# Redesigning a minibinder against Natterin-3

The target is Natterin-3 from Mirini.

Target sequence: MAGYGWVPPSHCSGTFHWVPSNDGSVPPGAVQAGQDGDGGPLFVGRAFHQGDVIPCKVSVTHGCAYLPFGGQEVMSHNYEVLVSRHIAWQPSRDGEIPSDAIRIGQSSDGEPLYAGRVMHEGTFTPGKVHPSHKCLYIPYGGEEIRFTEYEIMILI

Starting binder sequence: RRRKIRRDAQGRPAYSDGEILIELSEFFYEVAEDPDYEEEFFELAAELGLSEKTTRNFLDLMEEDRAQ

Here is the predicted structure of the unmutated complex.
Amino acid sequence: MAGYGWVPPSHCSGTFHWVPSNDGSVPPGAVQAGQDGDGGPLFVGRAFHQGDVIPCKVSVTHGCAYLPFGGQEVMSHNYEVLVSRHIAWQPSRDGEIPSDAIRIGQSSDGEPLYAGRVMHEGTFTPGKVHPSHKCLYIPYGGEEIRFTEYEIMILI
Amino acid sequence: RRRKIRRDAQGRPAYSDGEILIELSEFFYEVAEDPDYEEEFFELAAELGLSEKTTRNFLDLMEEDRAQ
């Protein structure tokens, strides 16, 4: 059943790994972080955009990933999905990064970015924790929305 | 292990930002056990239009992932 482009043995040596995916697909073991407004599941991903590797929400029902950047919700059809059985969410605030947080990506300046999520309008939405900005940003409703209290993703 | 990349009619790399992530990630895992792999990684990234700074950021991220 191994498909074209699947290469788990060569990079699946730890407690988590990233799986290249596209068009809303998610692999087995993907980390679900929430739901969109229509009840569709949202998964933890990352995508490259203009020099940044950005934590994003992967929407199976919308067929893409959405990432927070530049005040906007940016769409990407190609992304990586986090796969792990060792993820937990813990309260955080003001860009604070616990020692067990996983670096997901970075800004173009090289600042590490982390995955977080927040309850907004009835569901959890995953996004990027930006330490120097002291917040979580989520891609929601076409916008990049800022929160100072949220949950941050950690490795357990 | 030089990869050939797609190009448009004007000879420019024909990759979206999202596709660049996938291309570099896949290449990294093909070559990461070769002690001299960094030169090839920077060559591919340059062909894809990335600056040396952005390429270093990618490489550092991939190495952190692998060290996990």

All structures and changes in binding described here are computed predictions, with no measurement to confirm them.

## E26I/F58K

Predicted affinity is far lower for E26I/F58K than for the starting design, which remains the baseline. In the binder, Glu26 on helix 1 only grazes target Gly5 and Pro20, whereas Phe58 on helix 3 rests against target Phe48 and Val53. The mutant cannot be placed reliably on the target. Putting a lysine charge against that hydrophobic patch is the likelier problem, although the two replacements are not tested separately.

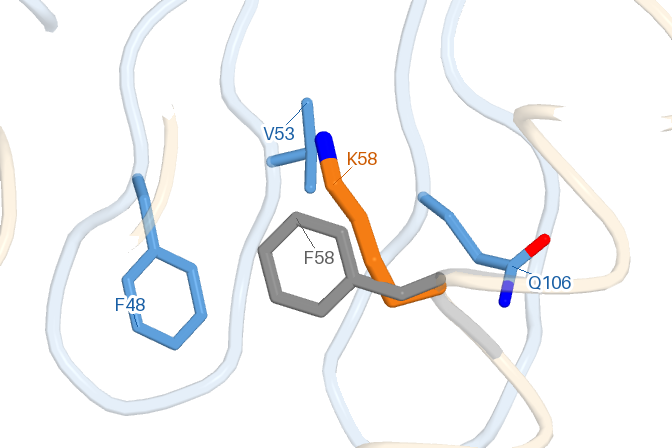
F58K beside target Phe48, Val53 and Gln106, with the old side chain in gray, the new one in orange and target residues in blue. Here and below, any dashes link polar atoms that lie close in one sampled model; only those that persist from model to model count as bonds in the text.

## A32V/R66Y

A32V/R66Y is computed to be favorable and becomes the baseline. Binder position 32, in a loop, makes no lasting target contact as either alanine or valine. On helix 3, Arg66 only brushes target Ser13, while the new tyrosine lies against target His11. That ring contact may help, but the gain belongs to the pair.

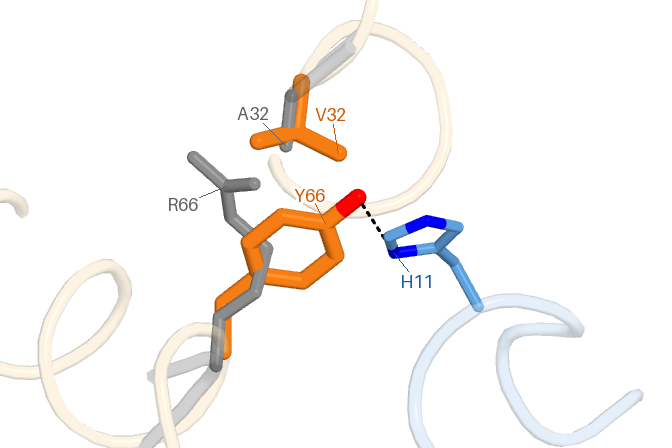
The R66Y and A32V replacements, with target His11.

## L21F

L21F leaves predicted affinity about the same. Binder Leu21, on helix 1, contacts target Ala47, Tyr79 and Glu80. Phenylalanine keeps Ala47 and Glu80 and trades Tyr79 for Arg46, Phe48 and Val53, while binder Tyr29 picks up target Cys12. These target strands seem to have room for a larger hydrophobic group without rewarding it, and Leu21 stays.

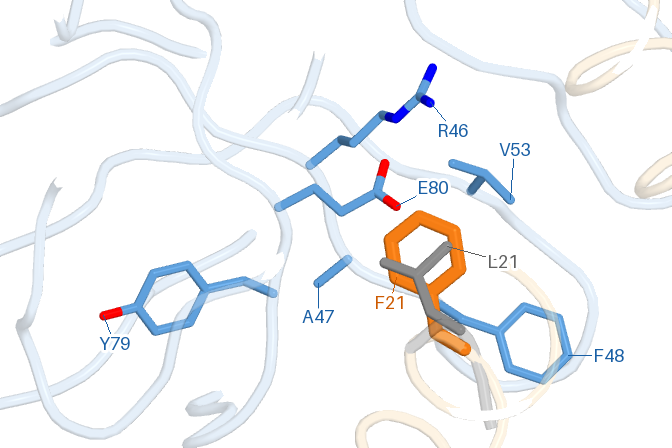
L21F among target Arg46, Ala47, Phe48, Val53, Tyr79 and Glu80.

## V31I

With V31I, predicted affinity is essentially unchanged. Neither valine nor isoleucine at this helix 1 position holds a contact with the target, so the extra carbon has little to act on there. Binder Tyr29 again gains target Cys12 without evident benefit, and the baseline keeps Val31.

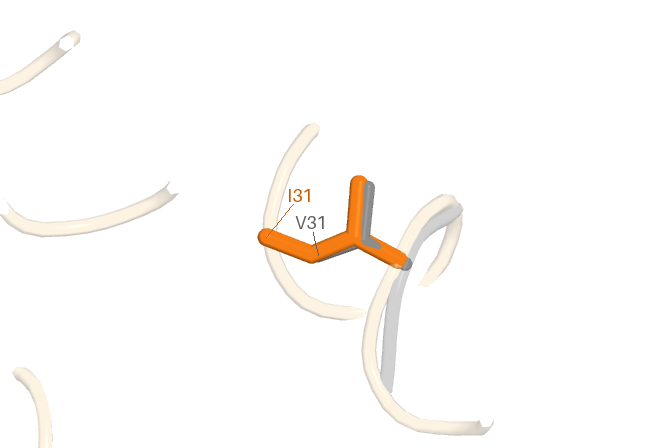
V31I, with no target residue near enough to be drawn.

## F58I

Predicted affinity is higher with F58I, and the replacement is carried forward. Binder Phe58 touches target Phe48 and Val53, while isoleucine retains only Phe48. Elsewhere, binder Leu61 gains target Arg46 and binder Leu21 loses target Tyr79. A smaller side chain that is still hydrophobic may let helix 3 settle more comfortably against the target strands, even though the residue itself reaches less of them.

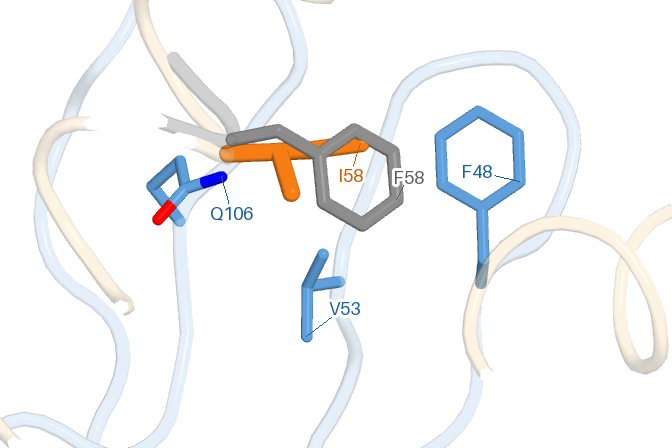
F58I with target Phe48, Val53 and Gln106.

## L21I

L21I is computed to be strongly unfavorable. In the current baseline, binder Leu21 reaches target Arg46, Ala47, Phe48 and Glu80, but isoleucine touches only Phe48. The two side chains have the same size and similar hydrophobicity, which points to shape: branching next to the backbone probably keeps isoleucine from filling the space that leucine or phenylalanine occupies. Leucine is retained.

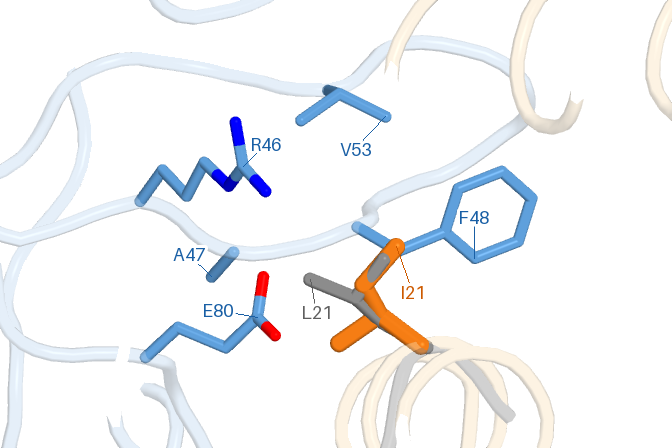
L21I with target Arg46, Ala47, Phe48, Val53 and Glu80.

## D65Y/Q68L

The D65Y/Q68L mutant has a much lower predicted affinity and is dropped. Binder Asp65, on helix 3, forms a salt bridge with target Arg46; tyrosine gives this up to lie against target Cys12, Phe16 and His17. The binder's terminal Gln68 touches target Gly14 and Phe16 and hydrogen-bonds to the backbone of Thr15 and Phe16, whereas leucine merely skims target Ser13.

The changes spread. Binder Asn57 exchanges its backbone-mediated hydrogen bonds with target Gln106 and Ser108 for a different bond to Gln106, and binder Leu61 loses target Arg46. Binder Ile22 gains target Asn78, and binder Tyr29 bonds to the backbone of target Trp18. The new contacts apparently cannot make up for the lost polar pairings, though the cost cannot be assigned to either replacement alone.

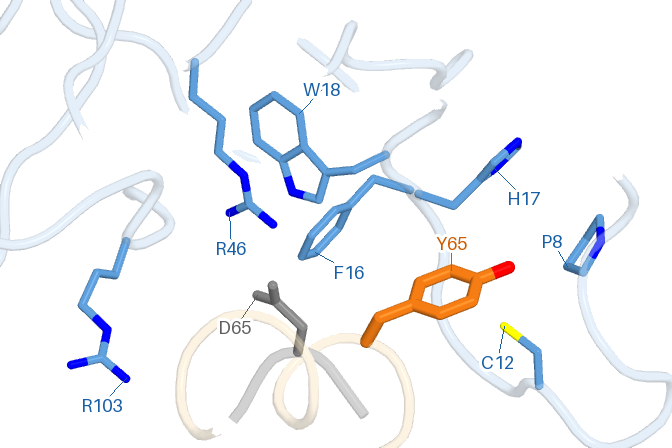
D65Y with nearby target residues, including Cys12, Phe16, His17 and Arg46.

## Y29W/E64D

Y29W/E64D makes little difference to predicted affinity. On binder helix 1, Tyr29 touches target His11, and tryptophan contacts target Trp6 and Pro9 instead. On helix 3, aspartate keeps Glu64's salt bridge to target Arg103 but loses the accompanying packing. Preserving an aromatic contact and the charge pair may be enough, and the baseline stands.

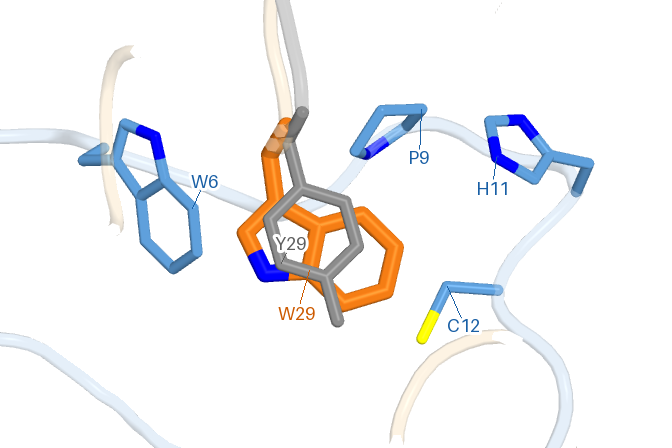
Y29W near target Trp6, Pro9, His11 and Cys12.

## L61E

L61E sharply lowers predicted affinity and is not kept. Binder Leu61, on helix 3, nestles among target Arg46, Val53, Arg103, Ile104 and Gly105, and with glutamate no dependable binding arrangement emerges. The arginines might seem to invite an acid, but this spot probably presents their aliphatic stems along with other nonpolar surface. A carboxylate would then lose its water with little in return.

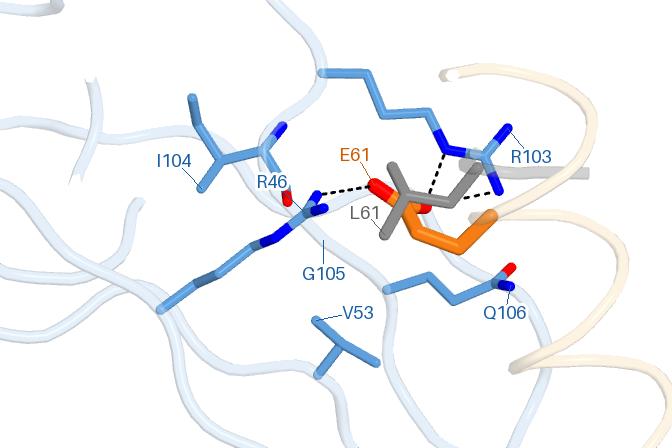
L61E amid target Arg46, Val53, Arg103, Ile104, Gly105 and Gln106.

## L21W/L61D

L21W/L61D is computed to be highly unfavorable, so both leucines stay. Binder Leu21 normally meets target Arg46, Ala47, Phe48 and Glu80, and binder Leu61 fills the neighboring site around target Val53. The mutant's placement is too uncertain to read new contacts. Aspartate plausibly suffers as glutamate does at position 61, and tryptophan may be too large at 21, but their effects cannot be separated.

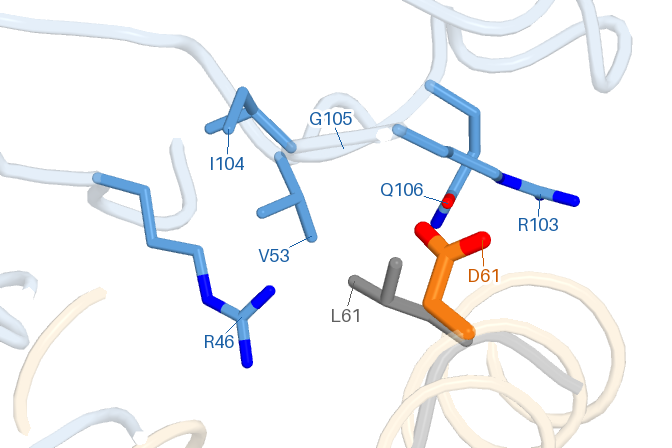
L61D, overlaid on the baseline pose, with target Arg46, Val53 and Arg103 through Gln106.

## D17E/Y66R

Predicted affinity holds roughly level with D17E/Y66R, and the baseline is unchanged. Binder Asp17, on helix 1, contacts target Phe48 and His49 and hydrogen-bonds to the backbone of Gln50. Glutamate preserves these and adds a hydrogen bond to His49, while binder Leu21 gains target Val53. Binder Tyr66 by now only grazes target His11 and Ser13, and arginine makes no persistent contact. Tyrosine may therefore matter little in this baseline, unless the replacements offset each other.

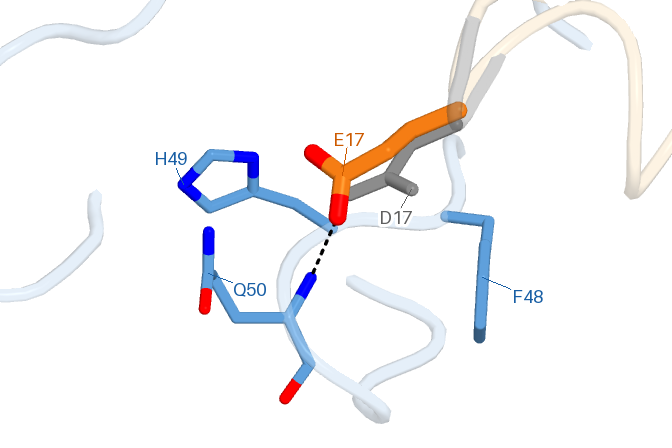
D17E beside target Phe48, His49 and Gln50.

## I22V

I22V is computed to be about neutral. Binder Ile22, on helix 1, lies against target Pro20 and Tyr79, and the shorter valine reaches only Pro20. This suggests that the contact with Tyr79 contributes little. The baseline keeps isoleucine.

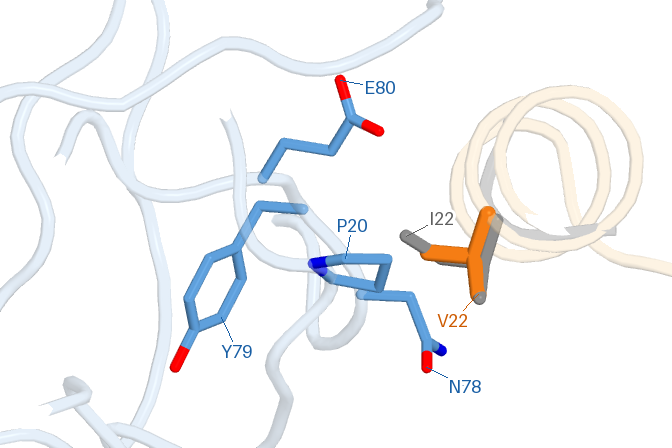
I22V with target Pro20, Asn78, Tyr79 and Glu80.

## D17E/S51D

D17E/S51D brings no appreciable change in predicted affinity and is not adopted. Binder Glu17 again keeps the aspartate's contacts and adds a hydrogen bond to target His49. Position 51, in a binder loop, has no stable target contact as serine or aspartate. With both D17E mutants level, the extra bond seems to be worth little, perhaps because a longer side chain costs more to hold still.

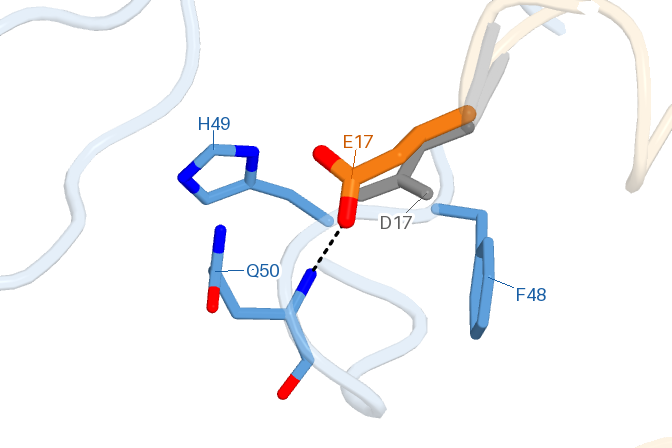
D17E and target residues Phe48, His49 and Gln50.

## L61I/E64W

Predicted affinity is lower for L61I/E64W, and the baseline stands. Isoleucine at binder position 61 keeps target Val53 and Gly105 and adds Gln106, but loses Arg46, Arg103 and Ile104. Tryptophan at 64 contacts target Phe16, Ile102 and Arg103, at the price of the glutamate's salt bridge to Arg103. Binder Lys53 also loses target Asp109, and binder Asn57 swaps its backbone hydrogen bond to target Gln106 for another bond to that residue. Either the altered fit or the missing charge could account for the decline.

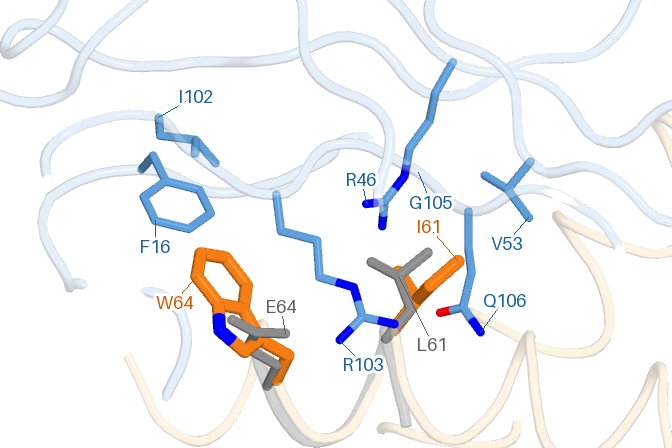
L61I/E64W with target Phe16, Arg46, Val53, Ile102, Arg103, Gly105 and Gln106.

## E19Y

E19Y is computed to be very unfavorable, so Glu19 remains. Both the glutamate and the tyrosine on binder helix 1 touch target Asn78, and the contacts do not explain the large loss.

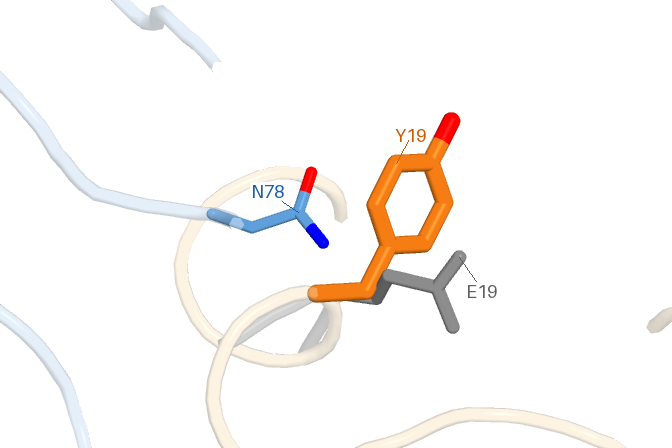
E19Y next to target Asn78.

## N57K

With N57K, predicted affinity is lower. Binder Asn57, on helix 3, lies against target Gln106, makes a backbone hydrogen bond to it, and also bonds to the backbone of target Ser108. Lysine keeps the Gln106 packing and the Ser108 bond and reaches target Gly110, but the hydrogen bond to Gln106 disappears, as does the contact of binder Lys53 with target Asp109. The compact asparagine probably seats the helix better against this target loop, and it is retained.

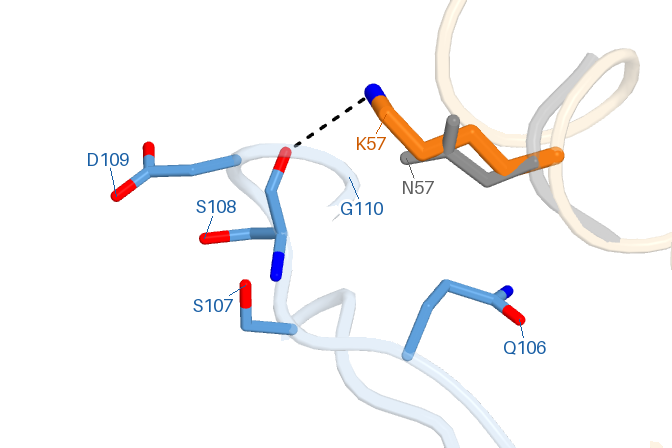
N57K along target Gln106, Ser107, Ser108, Asp109 and Gly110.

## L21Y

L21Y gives a far lower predicted affinity and is set aside. The binder is modelled in a different pose: in place of leucine's contacts with target Arg46, Ala47, Phe48 and Glu80, tyrosine meets target His17, Val19 and Val83 and hydrogen-bonds to the backbone of Pro28. Since phenylalanine is tolerated, albeit in an earlier baseline, the likely difficulty is burying the hydroxyl in the original site.

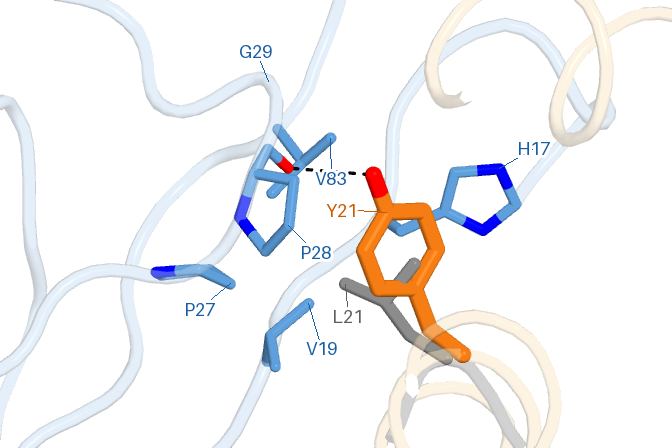
L21Y, with the baseline binder overlaid on the mutant's pose, near target His17, Val19, Pro28 and Val83.

## The final design and what the target wants

The best design overall is A32V/F58I/R66Y, with a confidently modelled interface and higher predicted affinity than the start.

Final binder sequence: RRRKIRRDAQGRPAYSDGEILIELSEFFYEVVEDPDYEEEFFELAAELGLSEKTTRNILDLMEEDYAQ

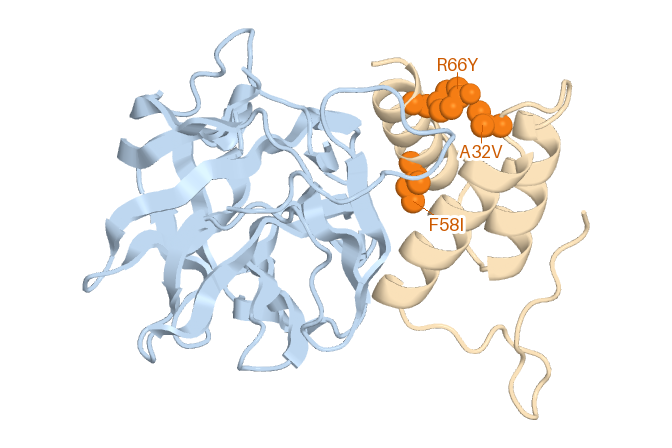
The whole final complex, with the target in pale blue, the binder in pale orange and side chains that differ from the start as orange spheres.

The predictions favor a hydrophobic center, presented by binder helices 1 and 3 to the target strands around Phe48 and Val53. Binder Ile20, Leu21, Leu50, Thr54 and Ile58 gather around target Phe48, and binder Leu61 fills the adjoining site. Position 21 suits leucine or phenylalanine, position 58 does better with isoleucine than phenylalanine, and no mutant that replaces Leu61 matches its baseline.

Around that center, the predictions favor keeping the polar partners: an acid at binder position 17 for the target Gln50 backbone, acids at 64 and 65 for target Arg103 and Arg46, binder Asn57 for target Gln106 and Ser108, and binder Gln68 for the backbone of target Thr15 and Phe16. The evidence at 17, 64, 65 and 68 comes only from paired replacements. Conservative changes at binder positions 17, 22, 29, 31 and 64 appear to be tolerated.

On the binder, the predictions argue against charge at 61 and probably at 58, isoleucine or tyrosine at 21, lysine at 57 and tyrosine at 19. They also discourage trading the surrounding salt bridges and hydrogen bonds for hydrophobic bulk.